# Shaping a nanobody against a bacterial transferase

A phenylalanine, its ring set among loops and flanked by isoleucines, marks the site on this transferase from Pseudomonadota. The binder is a nanobody of 118 residues. All structures and binding effects described here are computed, and none has been checked by experiment.

Target sequence: MKLSEISTFIAQWPSLGLEPPSAWLVAQDCENQVLALQAGLGAGYRRHGNCVVHESAIVEEGAVLKGAIIIGEGSFVASGAYLRGGVYLGSNCIVGPSCEIKSSFMLSGSKLAHFNFVGDSLIGEGVNIEAGAIIANYRNELDGADIKSFMTAMSS

Starting nanobody: QVQLVETGGGLVQPGGSLKLSCAASGSTSGIIKRGWYRQAPGKQRELVATMHSYGKTYSEDSVKGRFTISRDNAKNTVYLQMNSLKPEDTAVYYCNALSKGGDIEFYWGQGTQVTVSS

Modelled complex:
Amino acid sequence: MKLSEISTFIAQWPSLGLEPPSAWLVAQDCENQVLALQAGLGAGYRRHGNCVVHESAIVEEGAVLKGAIIIGEGSFVASGAYLRGGVYLGSNCIVGPSCEIKSSFMLSGSKLAHFNFVGDSLIGEGVNIEAGAIIANYRNELDGADIKSFMTAMSS
Amino acid sequence: QVQLVETGGGLVQPGGSLKLSCAASGSTSGIIKRGWYRQAPGKQRELVATMHSYGKTYSEDSVKGRFTISRDNAKNTVYLQMNSLKPEDTAVYYCNALSKGGDIEFYWGQGTQVTVSS
Repeated sequence: MKLSEISTFIAQWPSLGLEPPSAWLVAQDCENQVLALQAGLGAGYRRHGNCVVHESAIVEEGAVLKGAIIIGEGSFVASGAYLRGGVYLGSNCIVGPSCEIKSSFMLSGSKLAHFNFVGDSLIGEGVNIEAGAIIANYRNELDGADIKSFMTAMSS
Repeated sequence: QVQLVETGGGLVQPGGSLKLSCAASGSTSGIIKRGWYRQAPGKQRELVATMHSYGKTYSEDSVKGRFTISRDNAKNTVYLQMNSLKPEDTAVYYCNALSKGGDIEFYWGQGTQVTVSS
């Protein structure tokens, strides 16, 4: 993950009337922020309700998209994936089968292999999340009681 | 594993033409989309054109009408025909492929330099 790419993404937020990511990480309304970001998208995006999908992306039949969603250039969303509660996918992301994404940003080049859950998170650029891994408020809920029993096996 | 090799880059004058090739080898039967991207110095990599395995294409507005993506399935090769080249088109051009043959993966070539200058 490159800090400069995260900084570039964050720098767009004030020009779009959005608060910086620190306000985002305080569990702001991710869906409204994703909806607002849709207004700044360039040509080549097609709208389907509150979902905005780039023409070069692939969303397989059988994927479920609920709420404000952006699917960036070249990204792939497999059948059986479930996106909800405000989701931003950057360019060339992969969301594999049986993955669920809730209220999260995935920056460019990141991949969920299969059987993943990602919630209330910012996933940096080029992150590969292996099969079966679950990211559920891990970075946002460090002091939460449930984190101790759930995430201790994730370190290599 | 899919391997991608770009060829055809070089130095060309404004208004000129180049044709880039991207040959795919290895486990290619699962490829569902091919694409061309470019990266100019100090800029992020940007999409230029894509082609789905069923033939549907997309090209960015900045190159539409000037660049055409095409393919030769017998050679597992996609092409980018670049006409009416401008100095702004100067970049390293990368091809990529999205494969669904096993794990879903993107594969990238090493890139080929295109320089448009007098």

Residues are numbered sequentially along each chain, not by an antibody scheme. That phenylalanine is the target's Phe76, and its neighbours are Ile58 and Ile94. Every swap is made in the nanobody, and each trial builds on and is compared with the best design so far.

## His52Lys

True or false: the His52Lys variant is predicted to outperform the starting design in binding the target.

True, and the swap is carried forward. In CDR2, His52 only rests against the target's Ile58. Lysine keeps that contact, adds one with Ser56 and hydrogen-bonds to the backbone of Glu55 and Ala57. Its flexible chain probably lets the amine reach carbonyls that histidine cannot.

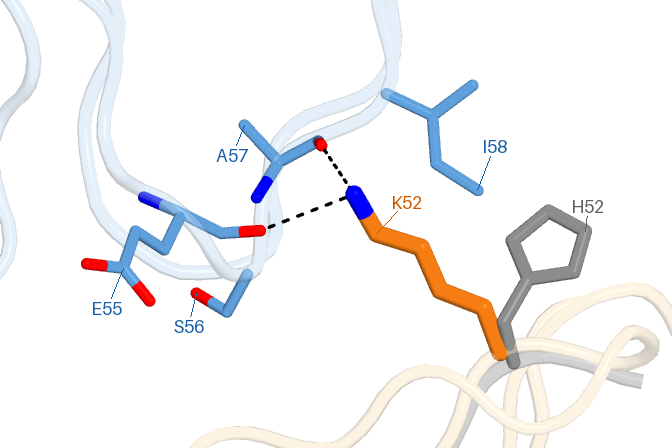
His52Lys beside the target's Glu55, Ser56, Ala57 and Ile58, with the old side chain gray, the new one orange and target residues blue. In every panel, a dashed line is a polar contact in that particular model; only those that persist from model to model count as bonds in the text.

## Leu98Val/Glu105Val

After Leu98Val/Glu105Val, does predicted binding go down?

Yes, sharply, so neither swap stays. In CDR3, Leu98 lies against the target's Phe76 and Glu105 forms a salt bridge with its Lys111. Valine is shorter than leucine and cannot pair with a charge. The variant has no reliable modelled position on the target, and either loss could be responsible.

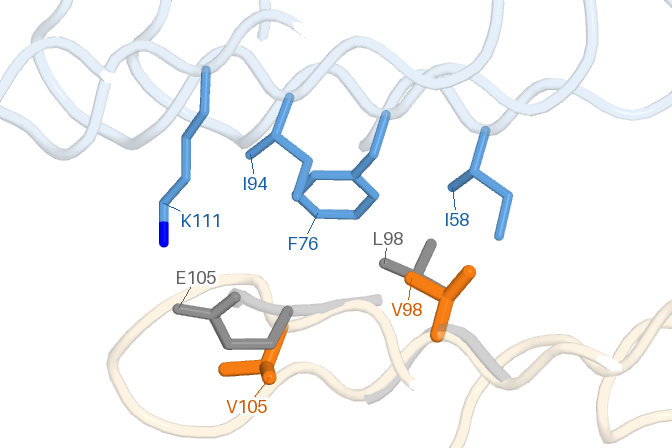
Leu98Val/Glu105Val laid onto the earlier design's pose, near the target's Phe76 and Lys111.

## Phe106His

In the computational model, does Phe106His tighten or loosen the complex?

It loosens the complex and is set aside. Phe106, in CDR3, sits against the target's Asn92 and Ile94. Histidine does too, and adds hydrogen bonds to the backbone of Gly74 and Asn92. However, the binder's Lys33 trades its backbone hydrogen bonds with the target's Ser56 and Gly74 for simple contact with Ser56, which the binder's Lys52 no longer touches. His106 and Lys33 may be competing for the same stretch of backbone.

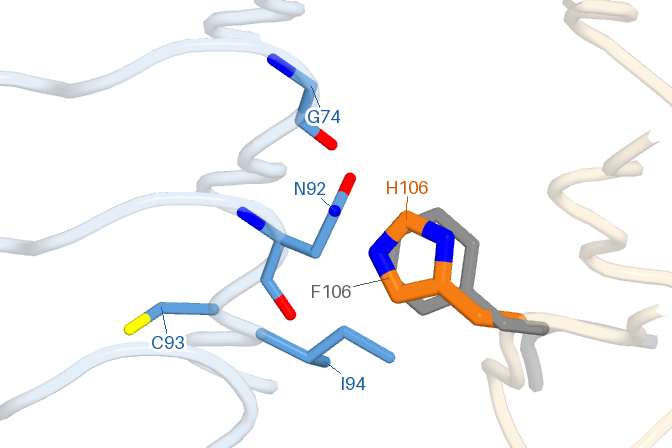
Phe106His with the target's Gly74, Asn92, Cys93 and Ile94.

## Lys33Met/Phe106His

Does Lys33Met/Phe106His make the binder less effective in the model?

No, more effective, and both swaps join Lys52 in the best design so far. In CDR1, methionine gives up lysine's hydrogen bonds and nestles against the target's Ser56, Ile58 and Gly74. His106 hydrogen-bonds to the Gly74 backbone while retaining Asn92 and Ile94, and the binder's Trp108 now touches Asn92.

The previous trial differs only at position 33, so methionine is what turns the result around when His106 is present. It plausibly fills the space without burying a charge or competing for Gly74. Whether it would help alone is untested.

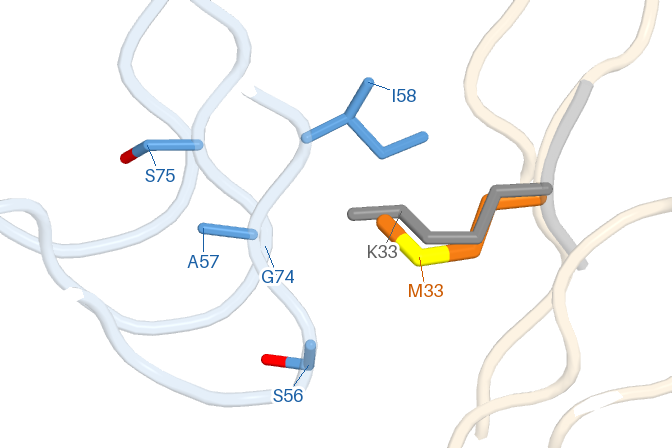
Lys33Met with the target's Ser56, Ile58 and Gly74.

## Ile104Met/Glu105Lys

What is the expected binding outcome of Ile104Met/Glu105Lys?

Probably unchanged binding, so the pair is not adopted. In CDR3, Met104 keeps isoleucine's contacts with the target's Phe76 and Ile94 and its backbone hydrogen bond to Lys111, and extends to Gly96 and Pro97. Lys105 loses the salt bridge with Lys111 and only grazes Ile94, which the binder's Leu98 now also meets. Extra packing may offset the lost bridge, or neither may matter much.

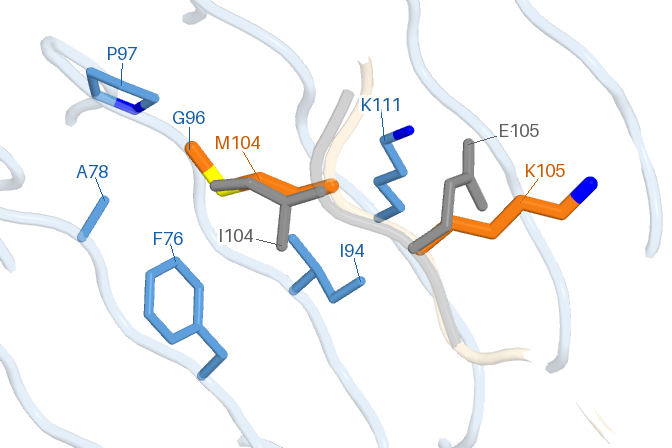
Ile104Met/Glu105Lys with the target's Phe76, Ile94, Gly96, Pro97 and Lys111.

## Ile32Met/Lys52Tyr

True or false: Ile32Met/Lys52Tyr would outperform the best design so far in predicted binding.

False, it would fall far short, and it is discarded. Ile32, in CDR1, spans the target's Ile58 and Phe76, while Lys52 holds the backbone of Glu55 and Ala57. Methionine changes a nonpolar shape and tyrosine replaces an amine with a bulky ring. No dependable complex emerges to show which matters more.

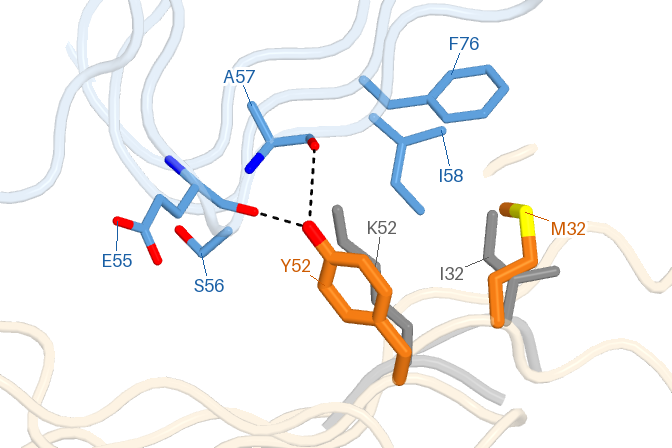
Ile32Met/Lys52Tyr with the target's Glu55, Ala57, Ile58 and Phe76.

## Leu98Arg

Does predicted binding drop after Leu98Arg?

Yes, steeply, and leucine stays. Arginine puts a long, charged side chain where leucine meets the target's Phe76. The model cannot place this variant with confidence, perhaps because the nonpolar patch offers neither room nor a partner for the charge.

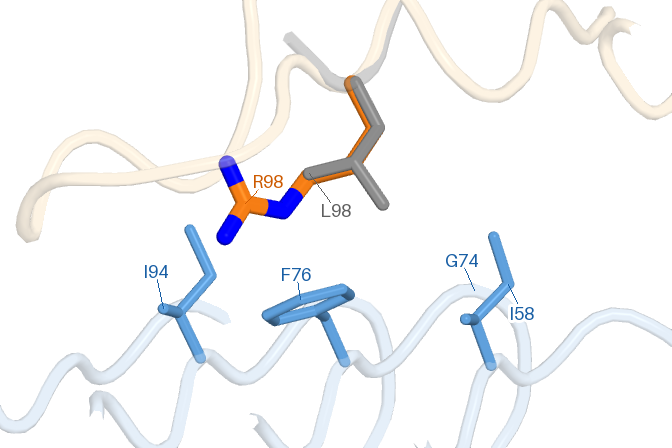
Leu98Arg laid onto the earlier design's pose, with the target's Ile58, Phe76 and Ile94.

## Lys52Glu

Does Lys52Glu tighten or loosen the modelled complex?

It loosens it greatly, leaving no convincing fit, and is rejected. Lysine donates hydrogen bonds to the backbone of the target's Glu55 and Ala57. Charged glutamate cannot do that, and it brings a negative charge near Glu55. This spot appears to favor a positive donor.

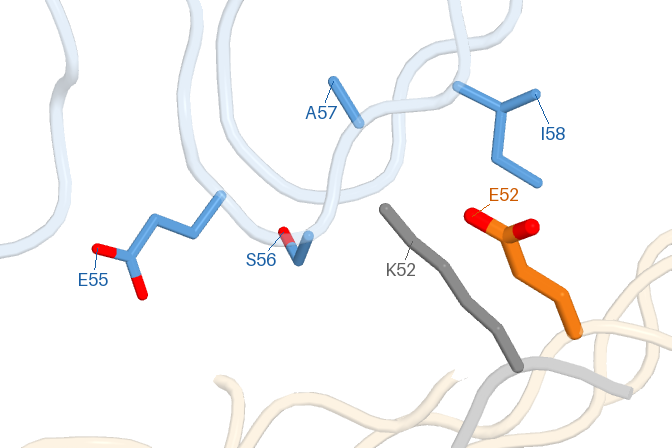
Lys52Glu with the target's Glu55, Ser56, Ala57 and Ile58.

## Tyr58Met/Leu98Lys

Is the binder predicted to be less effective with Tyr58Met/Leu98Lys?

Yes, much less, so both are dropped. The binder's Tyr58, in CDR2, lies across the target's Gly44, His54 and Glu55. Methionine removes that flat ring, while Lys98 brings a charge toward the target's Phe76. The variant's placement is uncertain, and the blame cannot be divided.

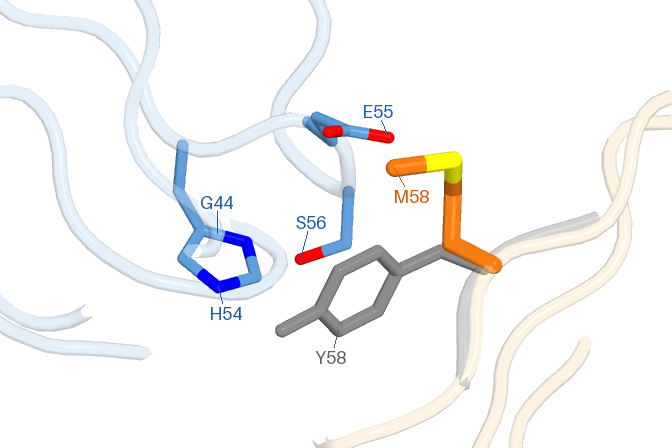
Tyr58Met, shown on the earlier design's pose with the target's Gly44, His54 and Glu55.

## Leu98Ile

What should be expected of binding with Leu98Ile?

Probably greatly diminished binding, and the swap is not kept. Isoleucine matches leucine in size and nonpolar character but branches closer to the backbone. Even so, the model finds no secure arrangement, which suggests that the fit against the target's Phe76 depends on shape as well as greasiness.

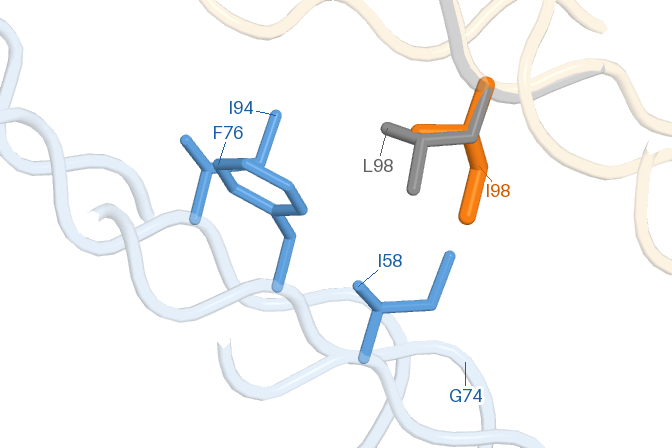
Leu98Ile laid onto the earlier design's pose, with the target's Ile58, Phe76 and Ile94.

## Thr50Leu/Leu98Ile

True or false: Thr50Leu/Leu98Ile is predicted to bind better than the best design so far.

False, it is predicted to bind far worse and is left behind. Thr50, in CDR2, touches the target's Ser56, and leucine there is larger and lacks the hydroxyl. No trustworthy complex results. Since Leu98Ile does the same alone, this shows only that Leu50 does not rescue it.

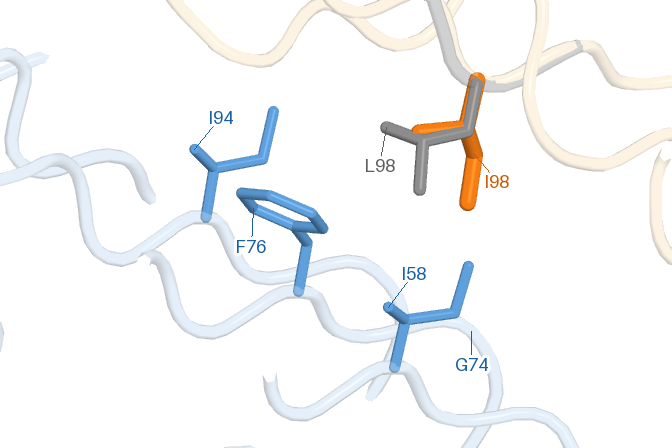
Leu98Ile, shown on the earlier design's pose with the target's Gly74, Phe76 and Ile94.

## His106Asn

With His106Asn, does computed binding go down?

No, it stays about level, and histidine is retained. Asparagine hydrogen-bonds to the target's backbone at Asn92 instead of Gly74 and gives up the ring's packing against Asn92 and Ile94. The binder's Leu98 picks up contact with Ile94. With Met33 in place, a ring seems optional here.

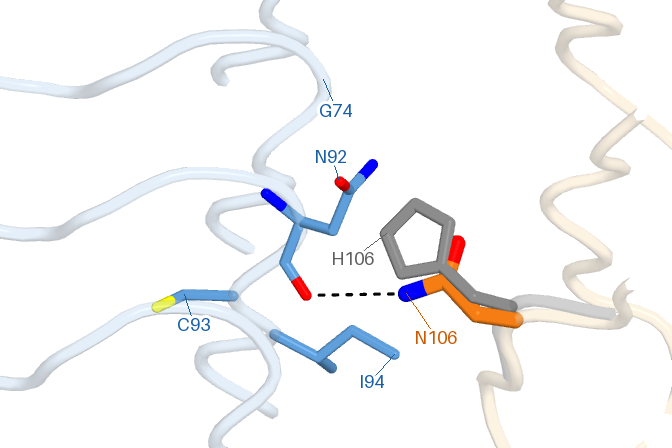
His106Asn with the target's Gly74, Asn92, Cys93 and Ile94.

## Leu98Met/Ile104Lys

In the model, is the complex tighter or looser with Leu98Met/Ile104Lys?

Far looser, and neither swap is taken up. Both original residues press on the target's Phe76, and Ile104 also covers Ile94. Methionine alters the shape of that nonpolar cluster and lysine adds a charge to it. Either could explain why the model settles on no clear binding position.

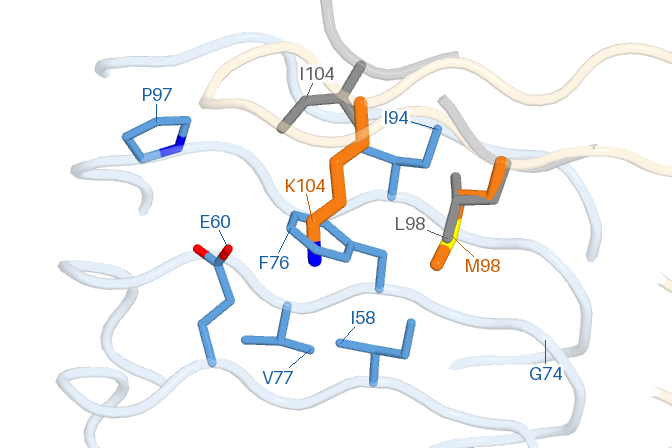
Leu98Met/Ile104Lys laid onto the earlier design's pose, with the target's Phe76, Ile94 and Pro97.

## Ile32Phe/Lys100Val

Does Ile32Phe/Lys100Val reduce the binder's predicted effectiveness?

Yes, severely, so the design stays as it is. Ile32 fits against the target's Ile58 and Phe76. Lys100, in CDR3, leans on Phe76 and forms a salt bridge with the target's Glu60. Phenylalanine may crowd the first spot and valine cannot form the bridge, but the complex is too uncertain to confirm either cause.

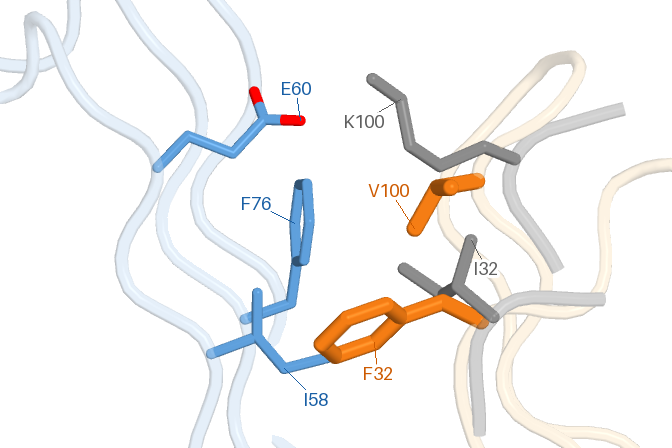
Ile32Phe/Lys100Val laid onto the earlier design's pose, with the target's Ile58, Glu60 and Phe76.

## Thr50Arg/Tyr58Trp

How is binding expected to respond to Thr50Arg/Tyr58Trp?

It probably weakens a great deal, and the pair is abandoned. Both swaps enlarge CDR2 residues, Thr50 facing the target's Ser56 and Tyr58 facing its Gly44, His54 and Glu55. Crowding is a reasonable guess, though the model offers no credible placement to inspect.

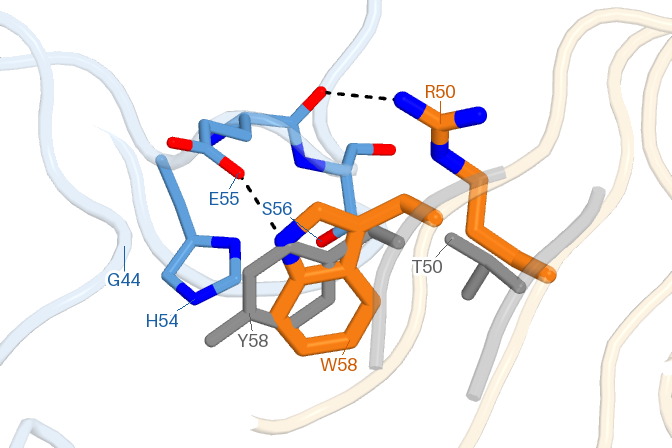
Thr50Arg/Tyr58Trp with the target's Gly44, His54, Glu55 and Ser56.

## Tyr58Lys/Lys100Arg

True or false: Tyr58Lys/Lys100Arg would beat the best design so far in modelled binding.

False, it would trail by a wide margin and is not kept. Lys58 gains a salt bridge with the target's Glu55 but loses tyrosine's contacts with Gly44 and His54, and the binder's Lys52 slips off the target's Ile58. Arg100 preserves the bridge to the target's Glu60 and the contact with Phe76. The lost packing is the likelier cause, although the contacts hardly explain so large a drop.

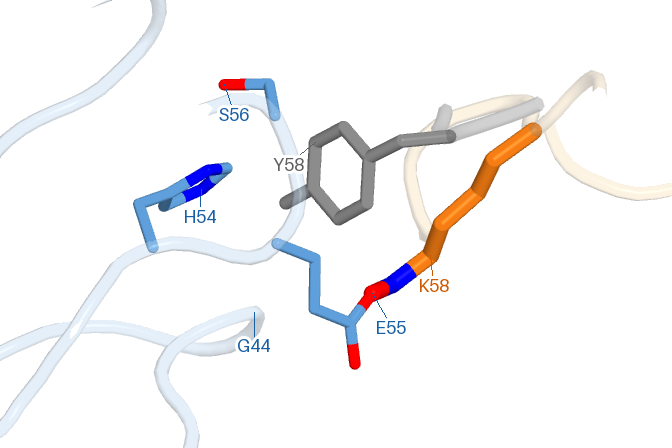
Tyr58Lys with the target's Gly44, His54, Glu55 and Ser56.

## Leu98Val

Does Leu98Val lower predicted binding?

Yes, it goes down, and leucine remains. The shorter valine only brushes the target's Phe76, and a new hydrogen bond from the binder's Asp103 to the target's His114 apparently does not compensate. The decline is milder than with Leu98Val/Glu105Val, hinting that Val105 adds harm, though that trial starts from an earlier design.

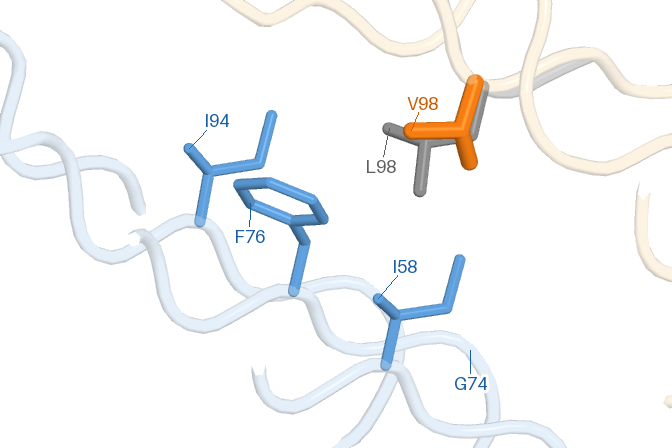
Leu98Val with the target's Ile58, Gly74, Phe76 and Ile94.

## Lys100Met/Glu105Tyr

Does the computed complex tighten or loosen with Lys100Met/Glu105Tyr?

It loosens drastically, and both swaps are discarded. They remove the CDR3 salt bridges to the target's Glu60 and Lys111, and no well-defined complex remains. Because Ile104Met/Glu105Lys tolerates losing the Lys111 bridge, suspicion falls on the loss of Lys100 or the bulk of Tyr105.

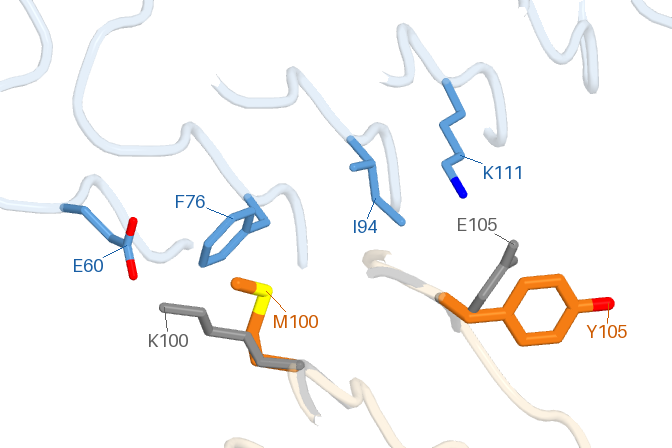
Lys100Met/Glu105Tyr laid onto the earlier design's pose, with the target's Glu60, Phe76 and Lys111.

## The resulting design

The best design overall carries Lys33Met/His52Lys/Phe106His. It is predicted to bind far better than the starting nanobody, and its interface is modelled with confidence.

Final sequence: QVQLVETGGGLVQPGGSLKLSCAASGSTSGIIMRGWYRQAPGKQRELVATMKSYGKTYSEDSVKGRFTISRDNAKNTVYLQMNSLKPEDTAVYYCNALSKGGDIEHYWGQGTQVTVSS

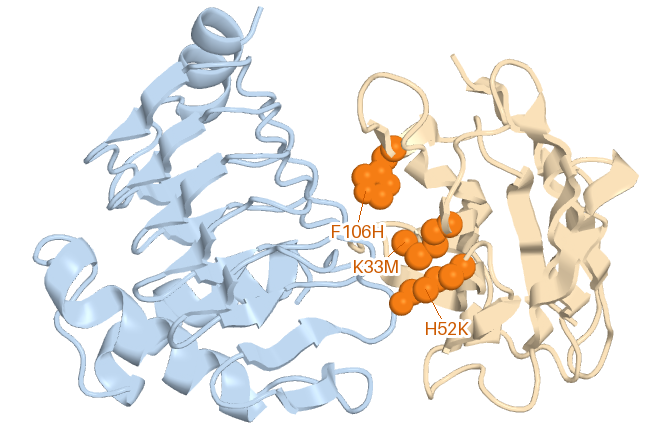
The whole final complex, with the target pale blue, the binder pale orange and side chains that differ from the start as orange spheres.

## What does this target want from a binder?

The predictions favor a closely fitted nonpolar cluster around the target's Phe76, Ile58 and Ile94, supplied by the binder's Ile32, Leu98 and Ile104. The evidence is firmest for leucine at 98, where valine, isoleucine and arginine each lower predicted binding on their own.

They also favor pairing with the target's exposed backbone. Binder position 52 does best with lysine, which reaches Glu55 and Ala57. Position 106 accepts histidine or asparagine as a hydrogen-bonding partner, and alongside His106, position 33 prefers neutral methionine to lysine.

Around this core, the models support keeping the binder's small Thr50, the ring of Tyr58 and a positive residue at 100 facing the target's Glu60. These preferences, like those at 32 and 104, are less certain because they rest on paired swaps. The salt bridge from binder position 105 looks more negotiable.

The changes to avoid, by these predictions, are charge or altered shape at 98, an acid at 52, and new polar contacts that come at the cost of existing hydrogen bonds or packing.